# A nanobody against the helical face of a WXG protein

A lone tryptophan sat at the center of this site, on a helical surface with hydrophobic neighbors and charged edges. The target was a WXG100-family protein from Micromonosporaceae, possibly a single domain of it, and the binder was a nanobody. Every structure and change in binding here came from a computational model, and none was measured.

Target sequence: MAGIKFSADALRAYQKVVREQLDLVEDTMIAGVKNNLSVEPAFGKFPEANTALETYKGNFNKVWADLNRLKSALEAIDDACNTTLKNYDETETTNTAKS

Starting nanobody: EVQLVESGGGVVQPGGSLRLSCVASRITLSDYIMAWYRQTPGNQRDWLATISTTGLAFYADSVKGRFTVSRDNAKNTVYLQMNSLRPEDTALYYCRDFSDRYWGQGTLVTVSS

Here is the predicted structure of the unmutated complex.
Amino acid sequence: MAGIKFSADALRAYQKVVREQLDLVEDTMIAGVKNNLSVEPAFGKFPEANTALETYKGNFNKVWADLNRLKSALEAIDDACNTTLKNYDETETTNTAKS
Amino acid sequence: EVQLVESGGGVVQPGGSLRLSCVASRITLSDYIMAWYRQTPGNQRDWLATISTTGLAFYADSVKGRFTVSRDNAKNTVYLQMNSLRPEDTALYYCRDFSDRYWGQGTLVTVSS
Repeated sequence: MAGIKFSADALRAYQKVVREQLDLVEDTMIAGVKNNLSVEPAFGKFPEANTALETYKGNFNKVWADLNRLKSALEAIDDACNTTLKNYDETETTNTAKS
Repeated sequence: EVQLVESGGGVVQPGGSLRLSCVASRITLSDYIMAWYRQTPGNQRDWLATISTTGLAFYADSVKGRFTVSRDNAKNTVYLQMNSLRPEDTALYYCRDFSDRYWGQGTLVTVSS
């Protein structure tokens, strides 16, 4: 009974949540890069510090790659929502053009 | 307003190399966390590399060891050196501040025999 209205309104609400998650993921990534910048100068010049720095970079890179994978998935969902909503709006415009 | 222009794309054989450039106007790139991405038709954009404000670089596993991101602050430019190119590297390549939502036109890289 409410399937058509539910699909469009529900999709817009879903997209809003997706965009909020994108903002959160990006804010987390920004903080991570800033923290990495803060730690690198402290590692010093000794060989043991160089090994620790390379381990830190490797671990950060793994986390960064995972967050980018999540960000890309959220962006793909947002793109799909945009396409579906555009198609719905075009259908809605066609149906109401006789007013 | 800020404008980023990607260039350096072209056609190259497998195993070849290309150097992409990202030139900015109206902003100082060293103040921004810059990233490279690529996209093939019908797929989501893939993150490739990030360079921090101090020059620290991070890479996706798919390109680590083959691609190098760097910058020349005097030229307000960020580079992506791509070595050992493979057909699956064929894509449209973009640079931007990594948290920006807008994409430019990009630069096309085609790897084919």

Numbering runs sequentially along each chain, without an antibody scheme. The nanobody's Trp47, Thr50 and Phe98 initially surrounded that tryptophan, the target's Trp64. A script chose the mutations, applying each step to the running best. All mutations were in the nanobody, and their contact partners belong to the target.

## CDR2 and the CDR3 salt bridges

Step 1 was Thr53Val + Phe58Tyr, in CDR2. Thr53 had grazed the target's Leu37, while Phe58 rested on Phe60 and Asn61. With both in place, the binder appeared to underperform the running best in the prediction. No reliable pose emerged, so neither removing a hydroxyl at 53 nor adding one at 58 could be singled out.

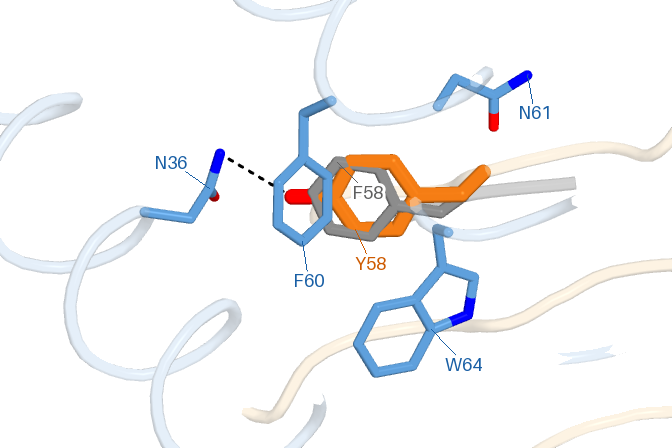
Phe58Tyr near Asn36, Phe60, Asn61 and Trp64, with the old side chain gray, the new one orange and target residues blue. The close-ups each come from a single predicted structure, whose polar contacts are dashed; only those that persist from model to model count as bonds in the text.

Step 2, Leu56Phe + Phe58Tyr + Phe98Asn, changed residues lying against the target's Asn36 (Leu56), Phe60 and Asn61 (Phe58), and Met29, Ile30 and Trp64 (Phe98). Predicted binding was reduced, and the model could not place the binder confidently. A small polar asparagine probably made a poor cover for the hydrophobic patch beneath position 98.

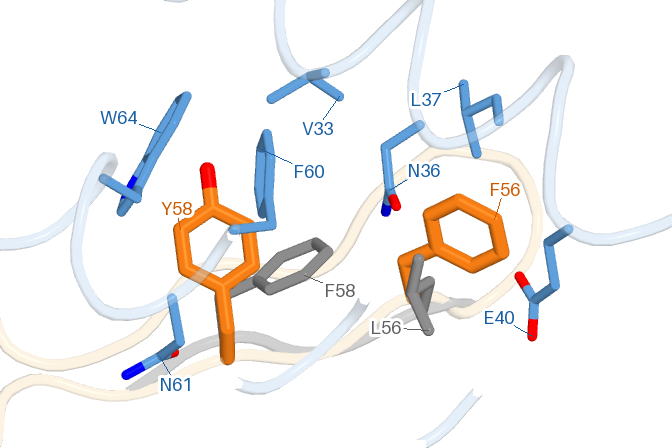
Leu56Phe + Phe58Tyr laid onto the earlier pose, near Asn36, Leu37, Phe60 and Trp64.

Step 3 tried Thr54Met + Leu56Lys + Ser99Tyr. Thr54 had touched the target's Leu37 and Leu56 its Asn36, while Ser99 brushed Glu26. This variant was a weaker predicted binder than the running best. Every replacement was longer, so crowding was possible, but there was no dependable pose to check.

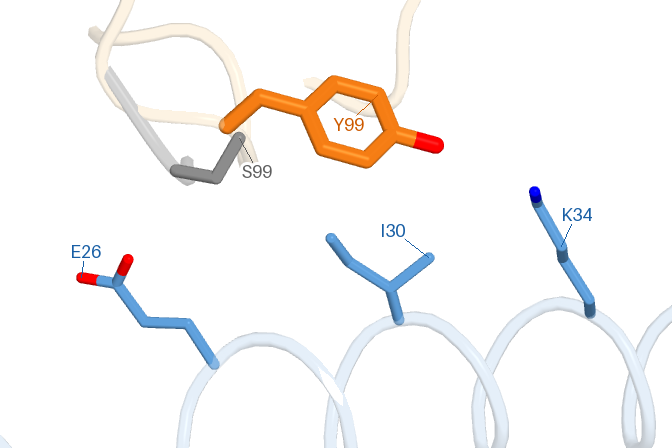
Ser99Tyr laid onto the earlier pose, near Glu26, Ile30 and Lys34.

Step 4 paired Leu56Val + Arg96Ser. Leu56 had leaned on the target's Asn36, and Arg96 had formed a salt bridge with Glu75, close to the like-charged Lys71. Binding was predicted to be poorer, with the placement uncertain. Losing the salt bridge may have outweighed any relief from repulsion, though the shorter valine could also have contributed.

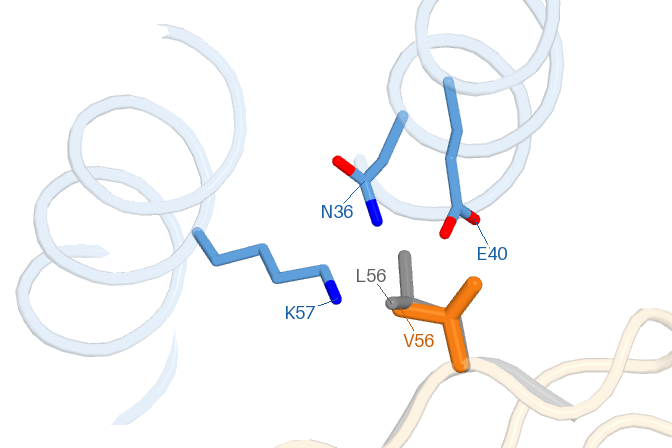
Leu56Val laid onto the earlier pose, near Asn36, Glu40 and Lys57.

Step 5, Ser52Arg + Leu56Arg, replaced a serine that skimmed the target's Val33 and Leu37 and the leucine beside Asn36. The binder's modelled hold loosened, and no convincing complex formed. Long, charged side chains were plausibly awkward so close to that hydrophobic pair.

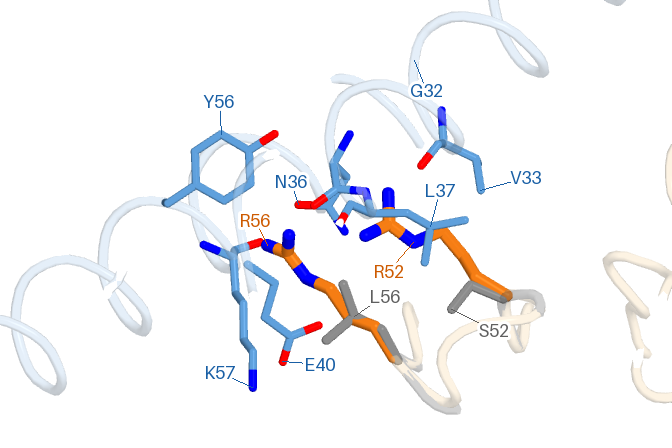
Ser52Arg + Leu56Arg laid onto the earlier pose, near Val33, Asn36, Leu37 and Glu40.

Step 6 was Tyr59Thr + Arg101Ser. Tyr59 had a backbone hydrogen bond to the target's Asn61, and Arg101 formed salt bridges with Asp23 and Glu26. Predicted recognition of the target was poorer, and the pose was unresolved. Threonine could in principle keep a backbone bond, but serine could not replace arginine's charge, making it the likelier cause.

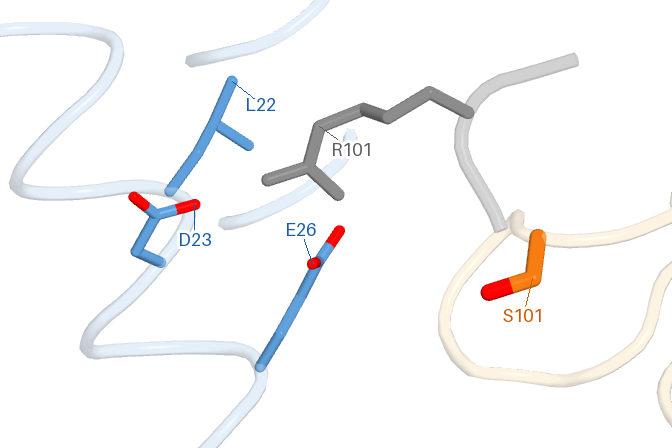
Arg101Ser laid onto the earlier pose, near Leu22, Asp23 and Glu26.

## The patch around Ile30 and Trp64

Step 7 combined Ser52Ala + Phe98Ile + Ser99Gly. Ser52 had only glancing contact with the target's Val33 and Leu37, as did Ser99 with Glu26, while Phe98 covered Met29, Ile30 and Trp64. This binder was predicted to outbind the running best and took its place.

Ala52 settled against Leu37. Ile98 kept the hydrophobic contacts, and both it and the binder's Asp100 gained backbone hydrogen bonds to the target's Lys71. Smaller side chains may have let the loops sit closer, although no single mutation could take the credit.

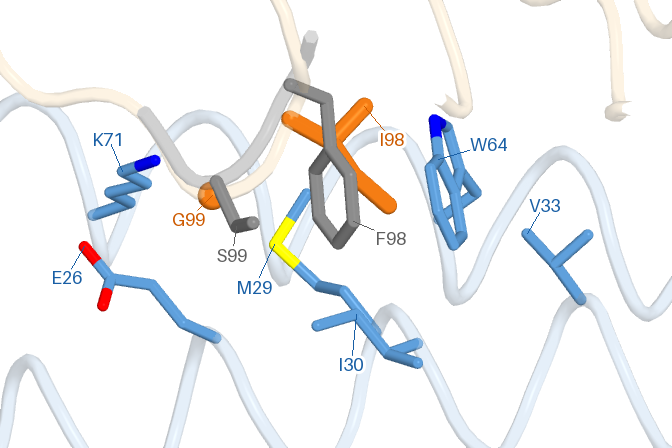
Phe98Ile + Ser99Gly near Glu26, Met29, Ile30, Trp64 and Lys71.

Step 8 introduced Ile33Trp + Thr50Lys. Ile33, in CDR1, had rested on the target's Ile30 and Val33, and Thr50 on Trp64. With these applied, predicted binding was sharply reduced, and no trustworthy pose remained. Burying a lysine's charge where a compact threonine had met Trp64 was one plausible cost.

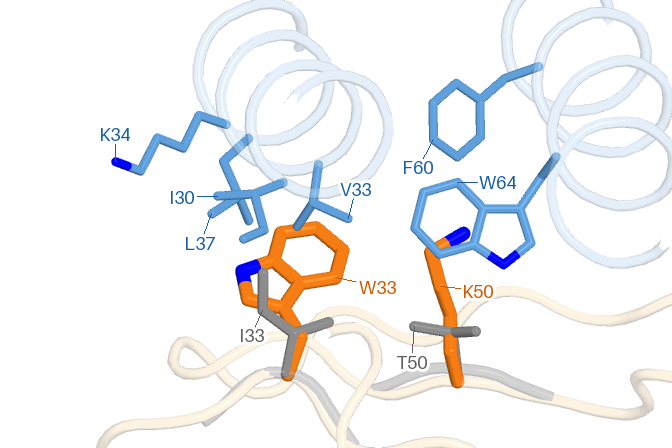
Ile33Trp + Thr50Lys laid onto the earlier pose, near Ile30, Val33, Phe60 and Trp64.

Step 9 was Ile33Tyr + Arg101Gln. Ile33 still lay on the target's Ile30 and Val33, while Arg101 touched Leu22 and paired with Asp23 and Glu26. The variant was a much weaker predicted binder, without a credible placement. Glutamine is neutral, so the acidic patch had presumably lost its partner. The tyrosine's role stayed unknown.

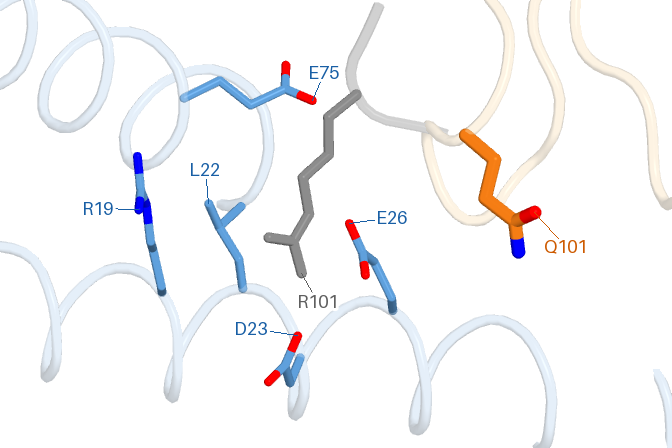
Arg101Gln laid onto the earlier pose, near Leu22, Asp23 and Glu26.

Step 10 made Thr50Ser + Phe58Trp + Arg101Lys. Thr50 had contacted the target's Trp64, Phe58 its Val33 and Phe60, and Arg101 the acidic patch. Binding was predicted to be far poorer, with no firm pose. Lysine kept the charge but lacked arginine's broad hydrogen-bonding head. That, the lost methyl at 50 or the larger ring at 58 might have mattered.

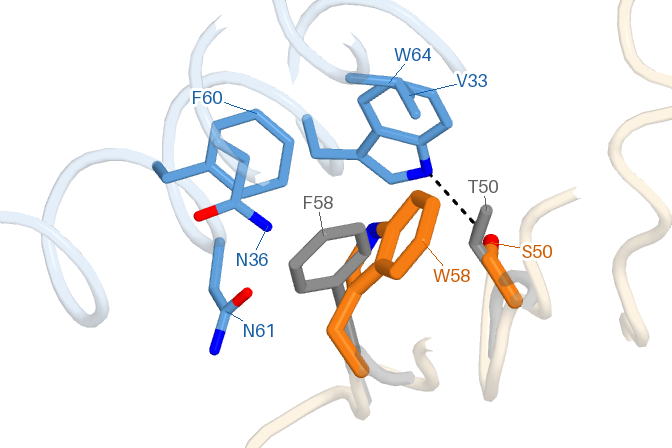
Thr50Ser + Phe58Trp near Val33, Phe60, Asn61 and Trp64.

## The surface near Asn36 and Leu37

Step 11 tested Leu56Phe + Gly99Thr. Leu56 now lay on the target's Leu37, and Gly99 just reached Glu26 and Lys71. The binder's predicted hold tightened, and this became the running best.

Phe56 spread across Asn36, Leu37 and Glu40, and Thr99 packed against Glu26 and Ile30, although the binder's Ile33 lost Ile30. Both replacements probably helped by covering more surface. Leu56Phe had also appeared in step 2, so that setback may have come from its companions.

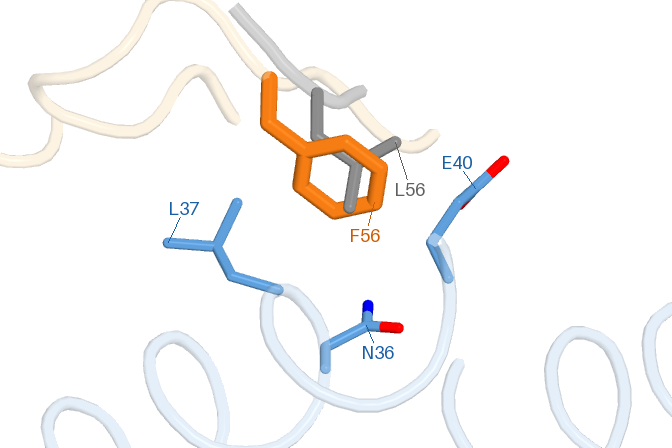
Leu56Phe near Asn36, Leu37 and Glu40.

Step 12 was Ala52Asp + Tyr59Phe. Ala52 had sat against the target's Leu37, and Tyr59 bonded to Asn61 through the backbone. Modelled recognition was far poorer, and the binder found no clear position. An aspartate pressed against leucine would shed water without gaining a partner, a likelier problem than the missing hydroxyl at 59.

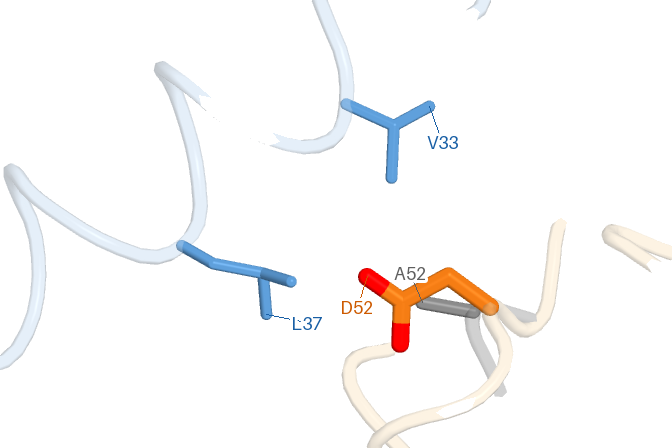
Ala52Asp laid onto the earlier pose, near Val33 and Leu37.

Step 13, Phe56Lys + Phe58Ile, exchanged two rings. Phe56 had covered the target's Asn36, Leu37 and Glu40, and Phe58 its Val33, Phe60 and Trp64. In the model, the binder fell far short of the running best and lacked a reliable pose. Removing both aromatics probably stripped too much packing from CDR2.

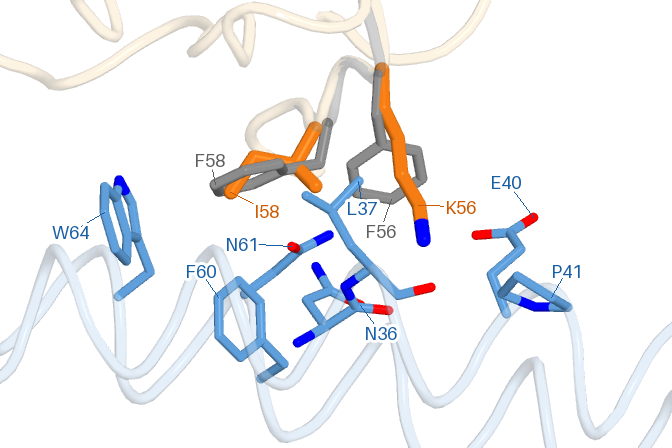
Phe56Lys + Phe58Ile laid onto the earlier pose, near Asn36, Leu37, Phe60 and Trp64.

Step 14 restored starting residues with Ala52Ser + Phe56Leu + Ile98Phe. Ala52 had touched the target's Leu37, Phe56 its Asn36, Leu37 and Glu40, and Ile98 its Met29, Ile30 and Trp64. Predicted binding was greatly reduced.

Ser52 made only faint contact and Leu56 missed Glu40, though Phe98 kept its packing and the Lys71 bond. Elsewhere, the binder's Thr99 lost Ile30, its Phe58 lost Val33, and its Tyr37 lost a hydrogen bond to Asn68. Several small losses seemed to add up.

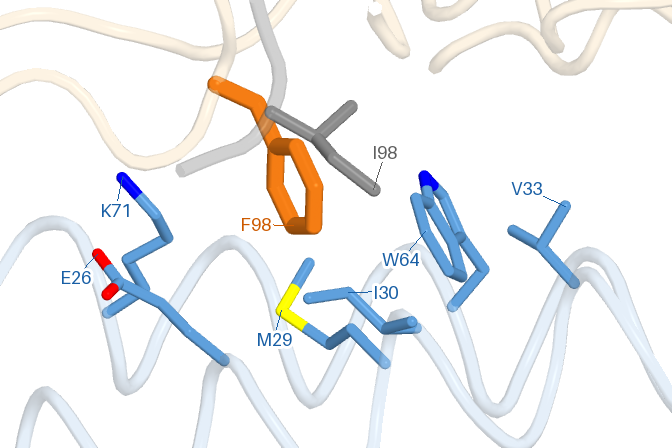
Ile98Phe near Met29, Ile30, Trp64 and Lys71.

Step 15 tried Phe58Met + Ile98Phe, where Phe58 had lain on the target's Val33, Phe60 and Trp64, and Ile98 on Met29, Ile30 and Trp64. The variant was a weaker predicted binder. Met58 missed Val33, and although Phe98 added Glu26, the binder's Thr99 again lost Ile30. The repeat suggested that a ring at 98 displaced its neighbor, but Ile98Phe was never tested alone.

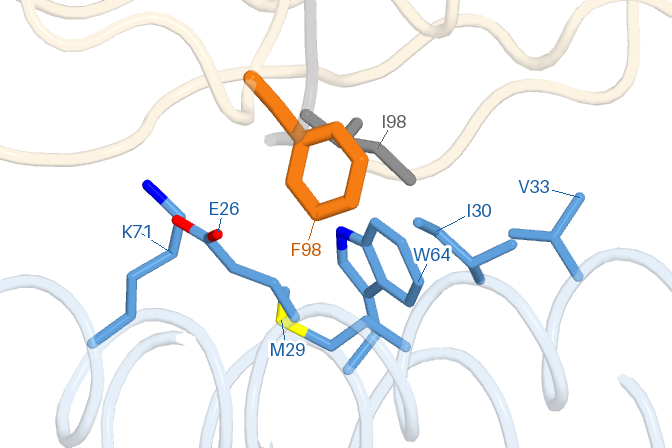
Ile98Phe near Glu26, Met29, Ile30 and Trp64.

## The charged edges and the aromatic center

Step 16 was Tyr59Lys + Arg101His, altering the residue whose backbone bonded to the target's Asn61 and the one bridging Asp23 and Glu26. Binding was expected to be far poorer, and the pose was in doubt. Histidine is shorter than arginine and mostly neutral, so it probably could not sustain those salt bridges.

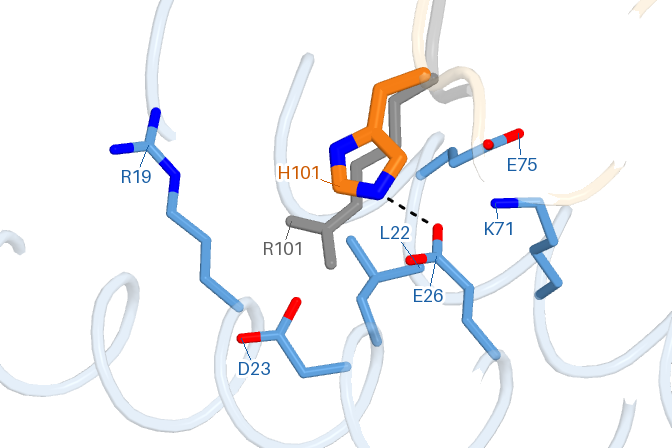
Arg101His near Leu22, Asp23 and Glu26.

Step 17 introduced Phe56Lys + Thr99Arg. Phe56 had packed against the target's Asn36, Leu37 and Glu40, and Thr99 against Glu26 and Ile30. The binder's predicted hold loosened.

Yet Lys56 formed a hydrogen bond to Asn36 and a salt bridge with Glu40, while Arg99 paired with Glu26 and Asp27 and kept Ile30. These contacts did not explain the decline. Possibly the new salt bridges failed to repay the cost of drying and ordering two flexible side chains.

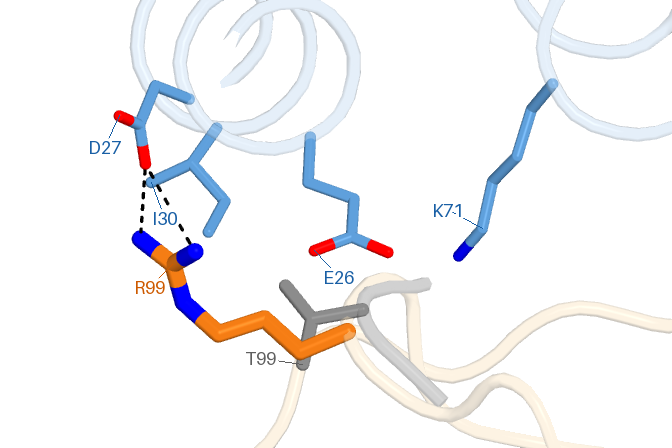
Thr99Arg near Glu26, Asp27 and Ile30.

Step 18, Phe56Arg + Ile98Glu, replaced the ring over the target's Asn36, Leu37 and Glu40 and the isoleucine on Met29, Ile30 and Trp64. Predicted recognition was much poorer, with no confident placement. Glutamate would put a negative charge on a hydrophobic patch near the target's own Glu26, a likely penalty.

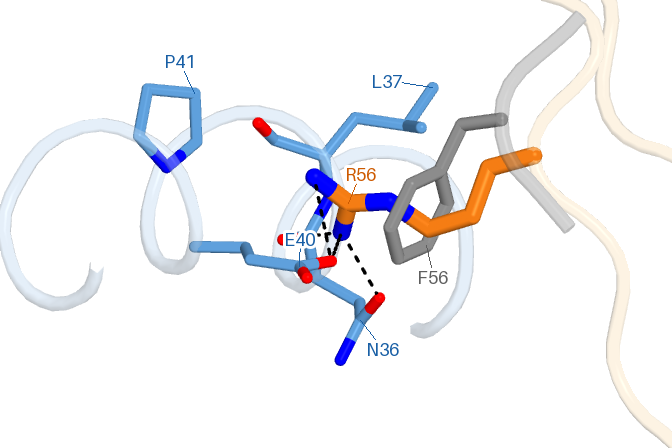
Phe56Arg near Asn36, Leu37, Glu40 and Pro41.

Step 19 combined Ile33Trp + Phe58Tyr. Ile33 had touched only the target's Val33, and Phe58 its Val33, Phe60 and Trp64. With both in place, the binder was predicted to outbind the running best and replaced it.

Trp33 stretched across Val33, Asn36, Leu37, Phe60 and Trp64. Tyr58 hydrogen-bonded to Asn36 and packed against Lys57, Phe60 and Asn61. The binder's Phe56 shifted from Leu37 to Lys57, its Ile98 left Met29, and its Tyr37 lost the Asn68 bond. The broad indole probably filled space that isoleucine had left open. Both mutations had appeared in earlier setbacks, so their value seemed to depend on the surrounding residues.

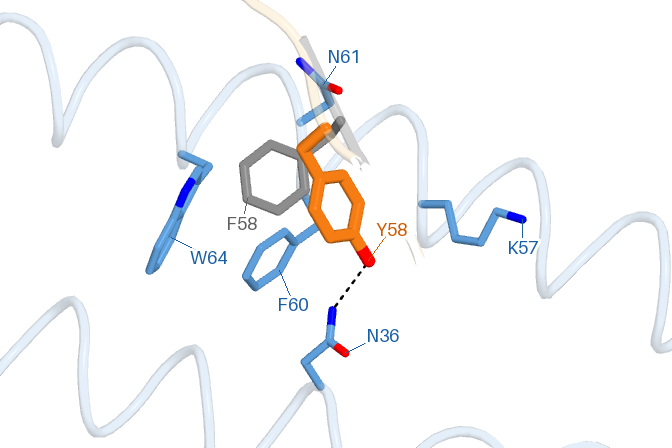
Phe58Tyr, with the old binder laid onto the new pose, near Asn36, Lys57, Phe60 and Asn61.

## The interface as a whole

The overall best came from step 19 and carried Ile33Trp + Ser52Ala + Leu56Phe + Phe58Tyr + Phe98Ile + Ser99Thr. Its predicted binding was far better than the starting design's, with moderate confidence in the interface.

Final nanobody: EVQLVESGGGVVQPGGSLRLSCVASRITLSDYWMAWYRQTPGNQRDWLATIATTGFAYYADSVKGRFTVSRDNAKNTVYLQMNSLRPEDTALYYCRDITDRYWGQGTLVTVSS

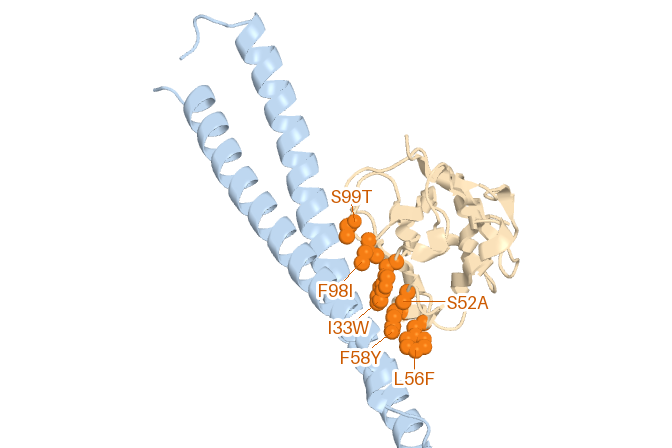
The final complex, with the target pale blue, the binder pale orange and side chains that differ from the start as orange spheres.

The predictions favored a well-covered hydrophobic center, with the binder's Trp33, Trp47, Thr50 and Ile98 around the target's Trp64. They favored aromatics in CDR2, with Phe56 against Leu53 and Lys57 and Tyr58 offering a hydrogen bond to Asn36. Compact residues suited positions 52 and 99, where alanine and threonine were retained.

At the edges, the favored design kept Arg101 for the target's Asp23 and Glu26, Arg96 for Glu75, and framework Arg45 for Asp79, along with backbone bonds to Asn61, Lys71 and Ser72. Every variant that replaced Arg96 or Arg101 lost predicted binding, though always with other mutations present.

With that same caveat, the predictions argued against charges at binder positions 50, 52, 56 and 98, polar residues at 98, and giving up the ring at 58. They favored keeping the existing salt bridges and improving the packing between them.